# Fitting a nanobody to a strand edge and its neighbouring helices

An exposed strand edge offers backbone hydrogen bonds, but a binder that takes them must also accommodate the greasy and charged side chains nearby. That is the problem posed by this site on a ribosomal protein eL8/eL30/eS12/Gadd45 domain-containing protein from Tubulinosematidae.

Target: MSEEQSSLNLALSQVFSVAKGHNQLVVGFRQVASILQREKPKFVCIAKDMESQANSILLALCKKSEIPVIYIETRKELASLAGKGGKIGVIALKDFVFATTGRSFISNLLKDMTLSNQ

Starting nanobody: QVQLVESGGGLVQAGGSLRLSCAASGFTSRILFAAWYRQAPGKEREWVAAIRLRNGTTRYADSVKGRFTISRDNAKNTVYLQMNSLKPEDTAVYYCNVIVRKNPWTLSLYWGQGTQVTVSA

Predicted structure:
Amino acid sequence: MSEEQSSLNLALSQVFSVAKGHNQLVVGFRQVASILQREKPKFVCIAKDMESQANSILLALCKKSEIPVIYIETRKELASLAGKGGKIGVIALKDFVFATTGRSFISNLLKDMTLSNQ
Amino acid sequence: QVQLVESGGGLVQAGGSLRLSCAASGFTSRILFAAWYRQAPGKEREWVAAIRLRNGTTRYADSVKGRFTISRDNAKNTVYLQMNSLKPEDTAVYYCNVIVRKNPWTLSLYWGQGTQVTVSA
């Protein structure tokens, strides 16, 4: 019936929608930087056109806590994935909440980069 | 840096075939996942096909299933879209999209600039 999830954008849109409905989606530089110091979100999406100093700070925080980062081309695209207009520079997913095809897709990508954590 | 170069588009009659190529340069970065999208005038960009490079698993949109085949050539760091039995409604700009492992904890999404496919009746 439904197609298996097979596109990063569709997968992100699905998991962001579920996470947003359960308070597991964190949006914006200040809020994401704060939770990276206290929690271990499942991954962080950063827009490539985000201001370079903010990007450097977020990347350093993610590297320190070994949090996967997924770069998306633009802030407009990232906002659209979250079901919003405007521009969003960074989103953190705290928890997938449900087993979804989007969750499976992203989890497989994160496994494929697998974990040269040291 | 990764740079995507798409080729293989053009004008073809309905029922014909085209093979699109998406060559990635910057061989120090590993592609984990590749996809083709298309956008017709006045329409939103839509997903067409995808391949997971680790295991070669492929997926297709219903509109192209059985007609299009996505494949890869790891030696050339290139992804292909074989398009058979083309229809006028396949007319669009086709975009390559890849997910690259930049380092052990960073993935990055890249879009090609697109190649025009026009299918005449």

All structures and binding outcomes here are computed predictions, not measurements. Numbering runs sequentially along each chain and follows no antibody scheme. Each round edits the incumbent, the best binder so far, and is judged against it.

## The hydrophobic face and its acidic rim

Round 1. Is I99L a gain-of-affinity substitution?

Prediction: No, modelled affinity is about unchanged, and the starting design stays. Either side chain at this CDR3 position rests against target L8 and L109, suggesting that the patch accepts both shapes.

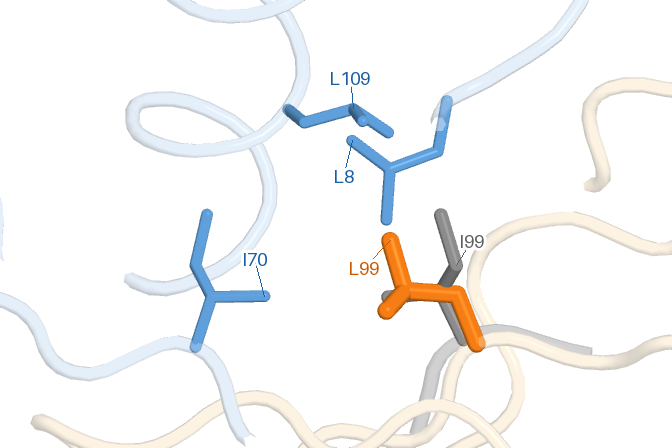
I99L is shown near target L8, I70 and L109, with the old side chain gray, the new one orange and the target's residues blue. In every panel, a dashed line is a polar contact in that particular model; the text counts only contacts that most of the models share.

Round 2. If the binder carried R54Y, would its binding get stronger?

Prediction: No, it is expected to weaken, so R54 stays. In CDR2, tyrosine touches target D112 and L115 but cannot replace arginine's salt bridge to D112, a plausible cause. Binder W111 also loses its contacts with target E73.

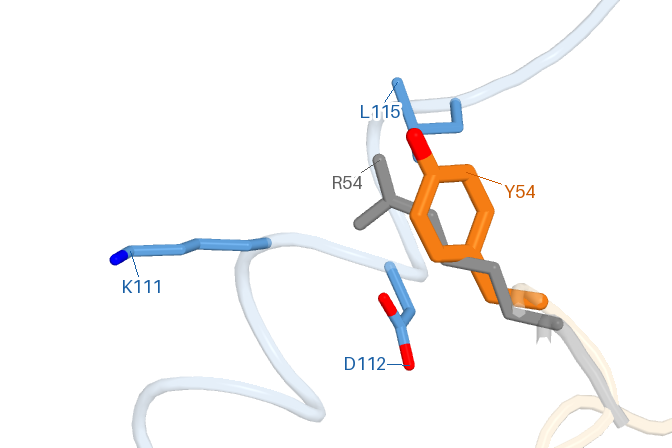
R54Y is shown beside target K111, D112 and L115.

## The CDR3 strand

Round 3. How is the thermodynamic favourability of binding affected by L107W/L109Y?

Prediction: It goes down sharply in the model, and both leucines stay. Their backbones pair with the target strand at V69 and Y71. Binder L107 nestles against target I70, L109 and M113, while binder L109 meets target L8 and I72. The variant has no reliable pose, perhaps because the rings crowd this pairing.

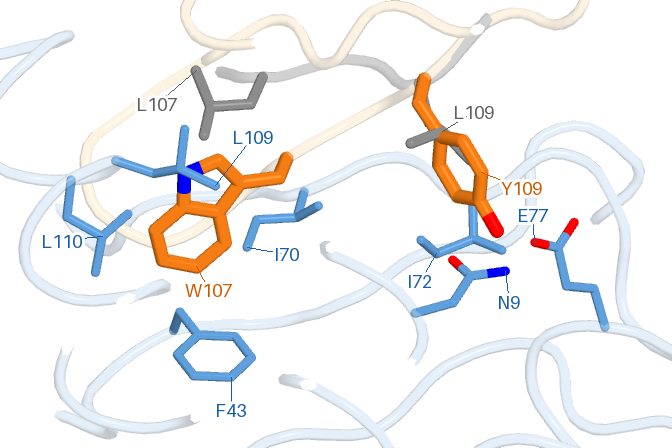
L107W/L109Y is laid onto the earlier design's pose near target I70, I72 and L109.

Round 4. What does R54E/L107E do to the interaction?

Prediction: It greatly loosens the modelled interaction and is discarded. No dependable pose emerges. One acid might repel target D112 and the other might be buried among nonpolar groups, but their effects cannot be separated.

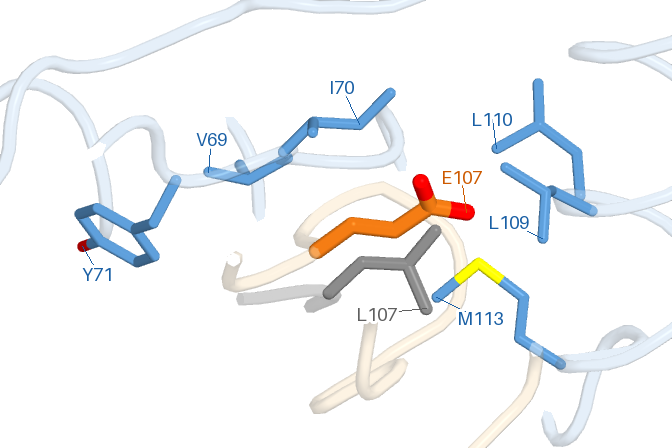
L107E is laid onto the earlier design's pose near target I70, L109 and M113.

Round 5. Is S108G worth making?

Prediction: Not for binding; little change is expected, so serine stays. Glycine gives up a hydrogen bond to target K48 and only grazes target Y71, suggesting that this bond is dispensable.

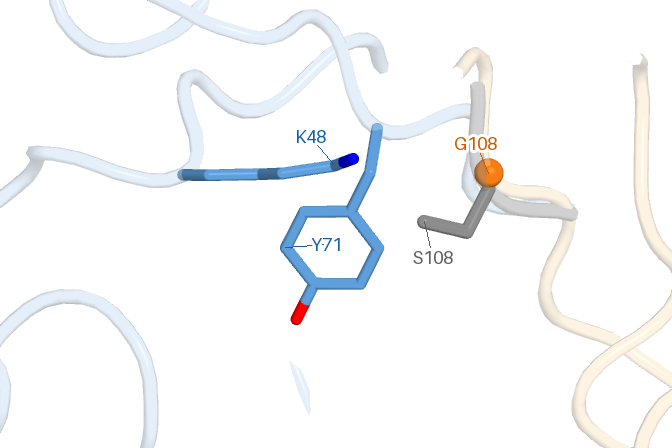
S108G is shown with target K48 and Y71.

Round 6. Does the L107F variant lose affinity?

Prediction: Yes, a large loss is predicted, and the edit is dropped. This single change leaves the binder without a convincing placement. Phenylalanine is hydrophobic like leucine, so the likely difficulty is fitting its ring beside target I70, L109 and M113.

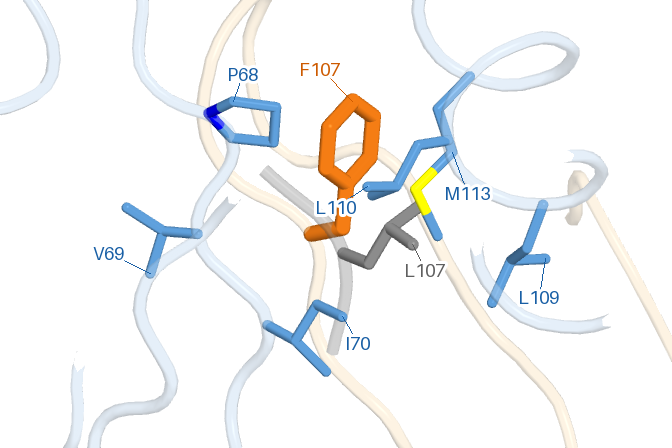
L107F is shown among target I70, L109, L110 and M113.

Round 7. Is T106Y/S108A a gain-of-affinity pair?

Prediction: No, it reduces predicted affinity and is not kept. Binder T106 lies against target Y71 and binder S108 bonds to target K48, but the variant's contacts are uncertain. Since S108G is tolerated, suspicion falls on the bulky tyrosine, though it is not tested alone.

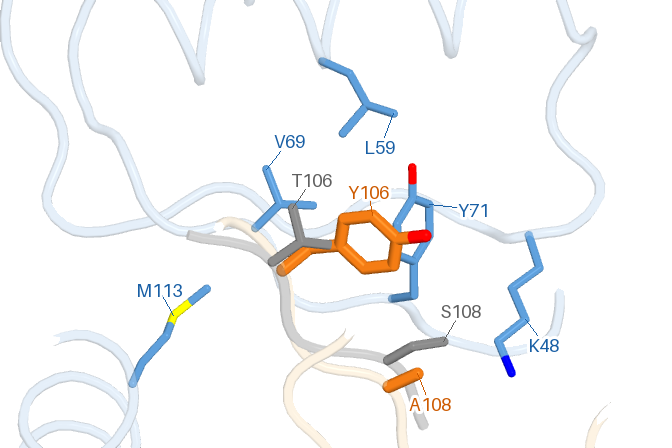
T106Y/S108A is shown near target K48, L59 and Y71.

## The CDR2 arginines

Round 8. If the binder carried R59A, would its binding get stronger?

Prediction: No, computed binding stays about the same, and the incumbent stands. The salt bridge to target E4 goes, but alanine still touches that residue. Binder F33 and T57 now reach it too, possibly compensating.

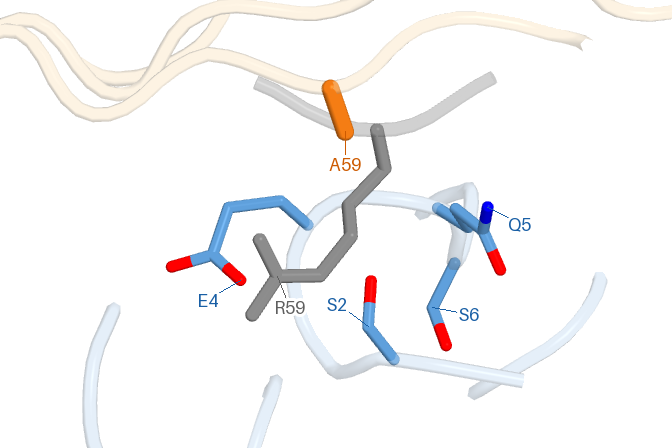
R59A is shown beside target E4, Q5 and S6.

Round 9. How does R52S affect the favourability of binding?

Prediction: It is essentially unaffected in the model, so R52 stays. Arginine touches target N108 and forms a salt bridge with target D112, whereas serine makes no lasting contact. The bridge may barely repay the cost of taking its charges out of water.

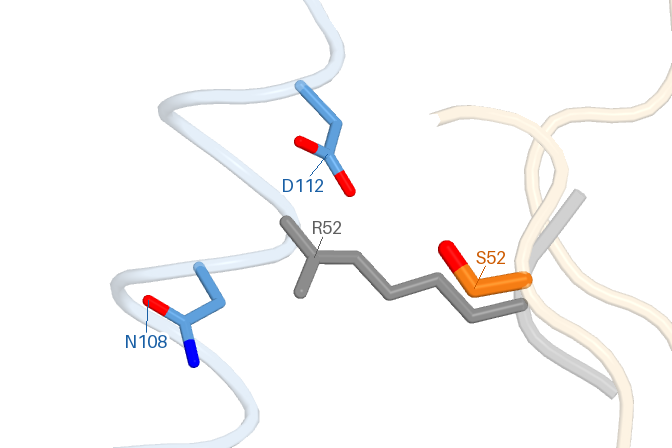
R52S is shown with target N108 and D112.

Round 10. What does R52K do to the interaction?

Prediction: Nothing notable; the modelled interaction holds, as does the incumbent. Lysine keeps the charge but loses the contacts with target N108 and D112, again suggesting that little depends on them.

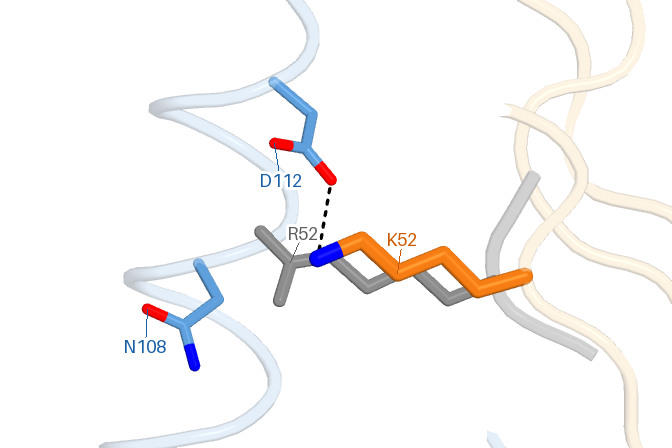
R52K is shown with target N108 and D112.

## CDR3 and its flanking loops

Round 11. Is L107F/L109I worth making?

Prediction: Probably not; binding is predicted to fall steeply, and the pair is dropped. The strand pairing with target V69 and Y71 can no longer be placed reliably. L107F does this alone, so little can be learned about isoleucine.

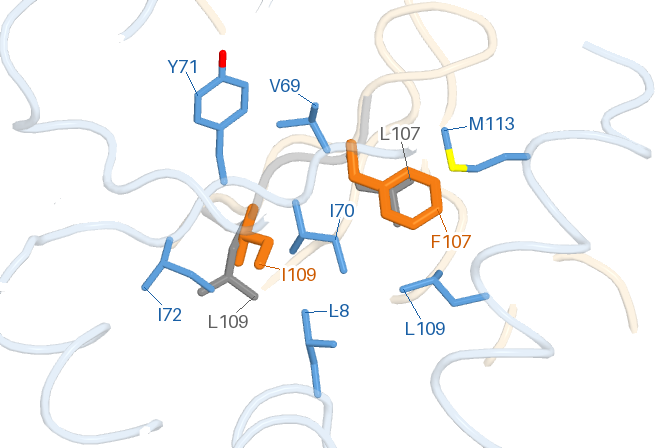
L107F/L109I is shown near target L8, I70, I72 and M113.

Round 12. Does the R30A variant lose affinity?

Prediction: No, predicted affinity is preserved, though without a gain R30 stays. Neither residue at this CDR1 position engages the target steadily in the current design.

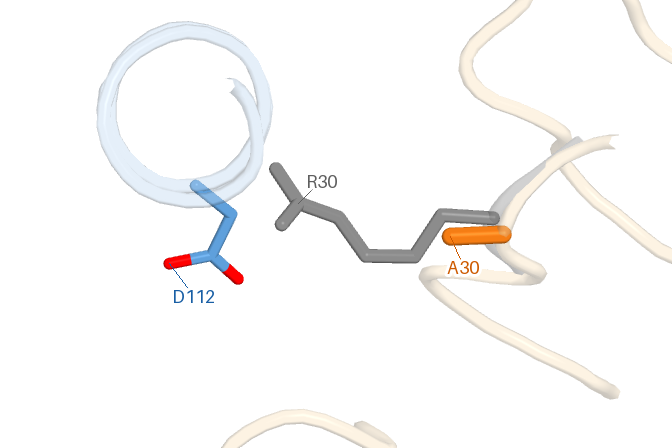
R30A is shown with target D112.

Round 13. Is L107E/Y110V a gain-of-affinity pair?

Prediction: No, it greatly reduces computed affinity and is discarded. The variant finds no clear pose. Binder Y110 only brushes target K48 and E73, so placing a charge in leucine's nonpolar surroundings is the likelier cause, although unproven.

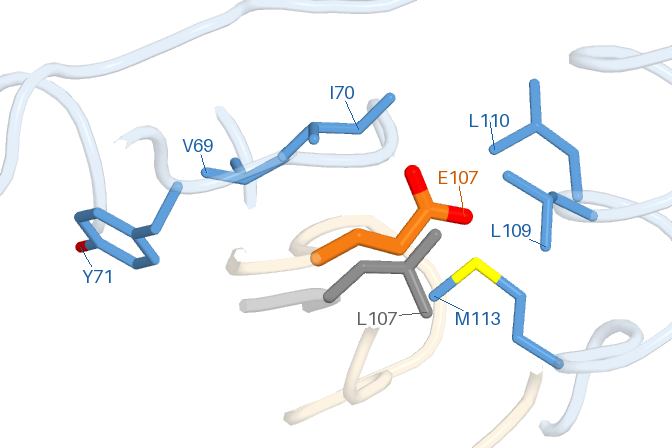
L107E is laid onto the earlier design's pose beside target V69, I70, Y71 and M113.

Round 14. If the binder carried L32Q/W105Q, would its binding get stronger?

Prediction: No, it is expected to stay about the same, and neither edit is kept. In CDR1, Q32 only skims target D112 and M113, where leucine sits snugly. In CDR3, Q105 retains tryptophan's contact with target K63 and its backbone bond to V69, adding hydrogen bonds to the target backbone at C62 and I67. Gains and losses may cancel.

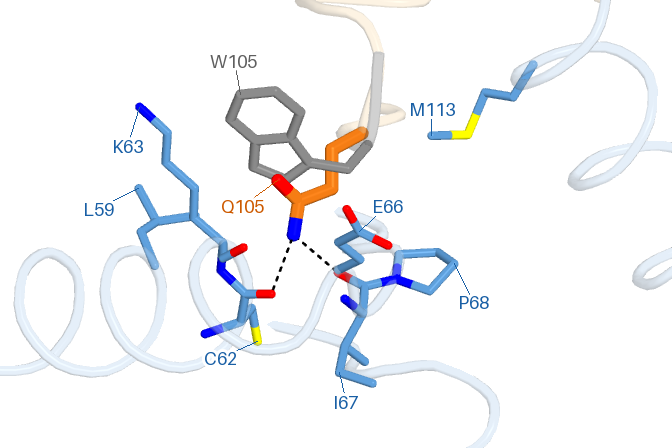
W105Q is shown near target C62, K63 and I67.

## The strand edge and adjoining helices

Round 15. How does R59L/L107P affect the favourability of binding?

Prediction: It drops sharply in the model, so the incumbent stands. No trustworthy pose remains. Leucine cannot form the salt bridge to target E4, but R59A tolerates that loss. Proline is more suspect, since it lacks the backbone NH used in strand pairing.

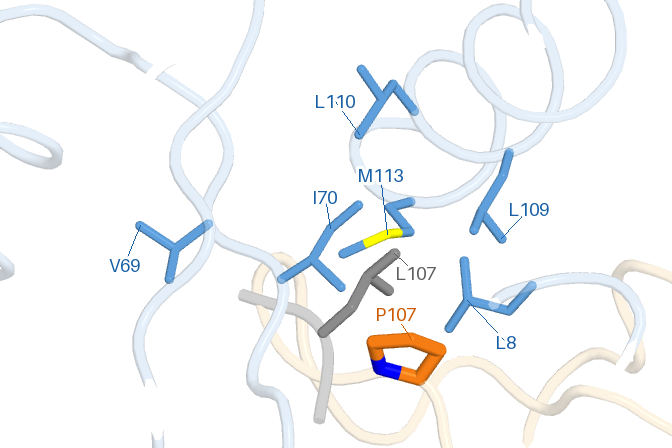
L107P is shown near target V69, I70 and M113.

Round 16. What does L107A do to the interaction?

Prediction: It greatly tightens the modelled interaction, and this variant becomes the incumbent. Alanine keeps the backbone bonds to target V69 and Y71 and the contact with M113, while giving up target I70 and L109. Binder R30 now bonds to the target backbone at D112 and L115, and binder I99 reaches target F105. A smaller side chain may let the binder settle more comfortably, consistent with the poor showing of aromatic rings here.

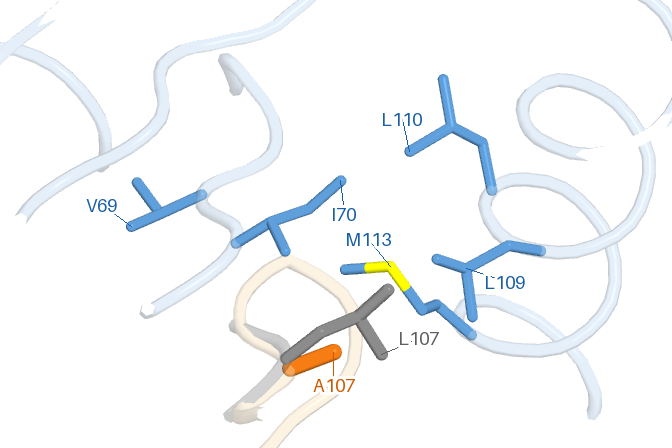
L107A is shown among target V69, I70, L109 and M113.

Round 17. Is T106V/L109G worth adding?

Prediction: Probably, yes. A gain in binding is predicted, and both edits join L107A in the incumbent. Valine lies against target Y71 as threonine does. Glycine loses the contact with target L8 but keeps its backbone bonds to target K48 and Y71. Elsewhere, binder F33 gains target N108, and binder R30 loses its bond to target D112. Reduced crowding may help, but this round cannot apportion the credit.

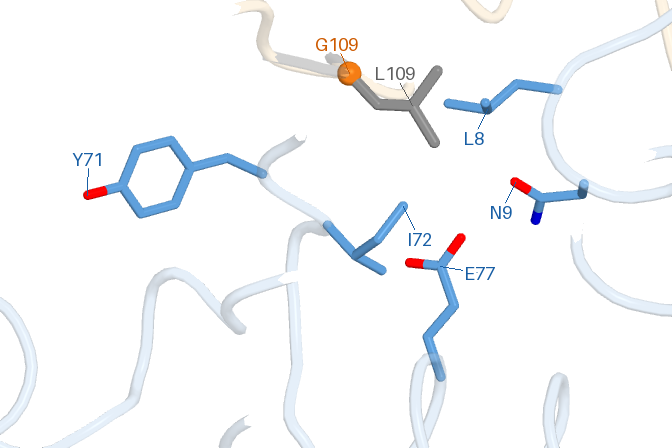
L109G is shown near target L8, Y71 and I72.

Round 18. Does the F33Y variant lose affinity?

Prediction: Yes, predicted affinity is lost, so F33 stays. The CDR1 ring still meets target F105 and L109 but loses N108, and binder R59 no longer lies snugly against target E4. The added hydroxyl may fit this largely nonpolar patch poorly.

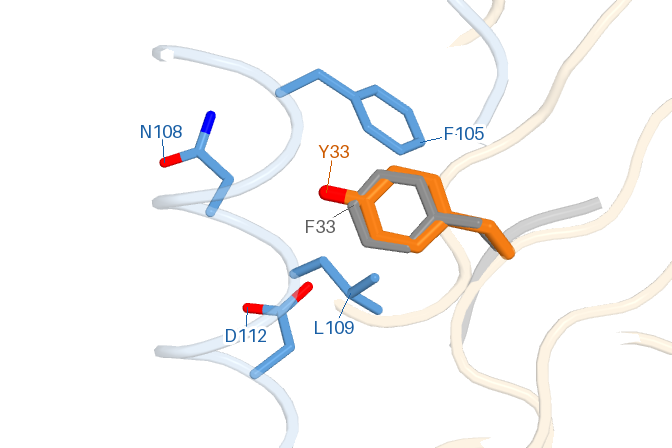
F33Y is shown beside target F105, N108 and L109.

Round 19. Is G109L a gain-of-affinity substitution?

Prediction: No, it reduces modelled affinity, and glycine stays. Leucine touches target L8 and I72 and keeps the same backbone bonds, so the contacts alone do not explain the loss. This reversal does isolate a benefit of glycine, perhaps an easier fit along the strand.

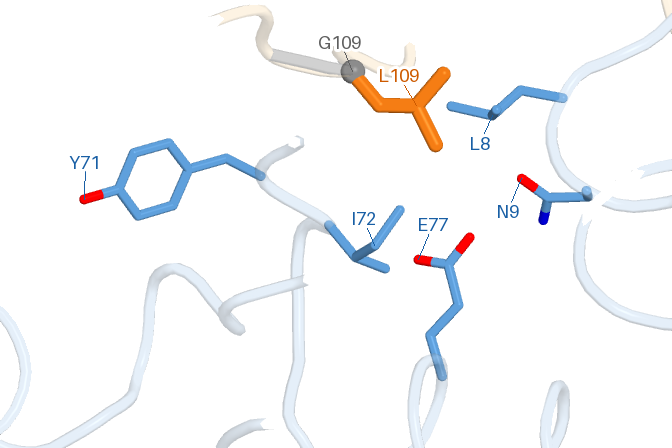
G109L is shown near target L8, Y71 and I72.

## The whole interface

The best design is L107A/T106V/L109G, predicted to bind far better than the start, with a confidently modelled interface.

Final nanobody: QVQLVESGGGLVQAGGSLRLSCAASGFTSRILFAAWYRQAPGKEREWVAAIRLRNGTTRYADSVKGRFTISRDNAKNTVYLQMNSLKPEDTAVYYCNVIVRKNPWVASGYWGQGTQVTVSA

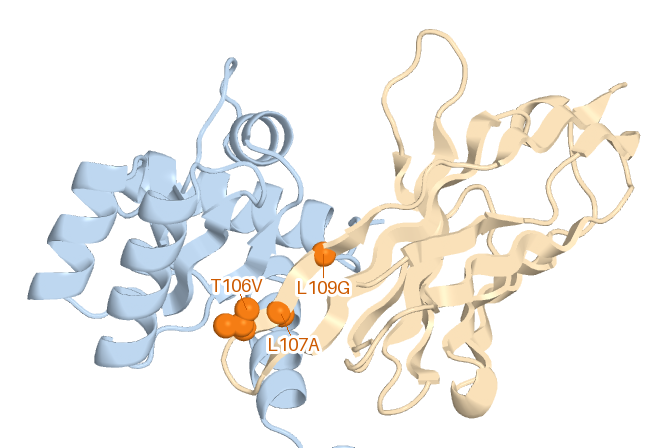
The final complex is shown with the target pale blue, the binder pale orange and the side chains that differ from the start as orange spheres.

The predictions favor a CDR3 that pairs its backbone with target V69 and Y71 while carrying small residues: alanine at binder position 107 and glycine at 109. Valine at binder position 106 fits against target Y71, though its own benefit is unproven. Around that strand, they favor phenylalanine at binder position 33 against the helix bearing target F105, and arginine at binder position 54 beside target D112. Binder position 99 accepts isoleucine or leucine, and positions 30, 52, 59 and 108 tolerate the single edits tried in the starting design.

Above all, the predictions argue against an aromatic ring at binder position 107, and probably against an acid or proline there. They also disfavor tyrosine at binder positions 33 and 54. Along this strand edge, more side-chain contact need not mean stronger predicted binding.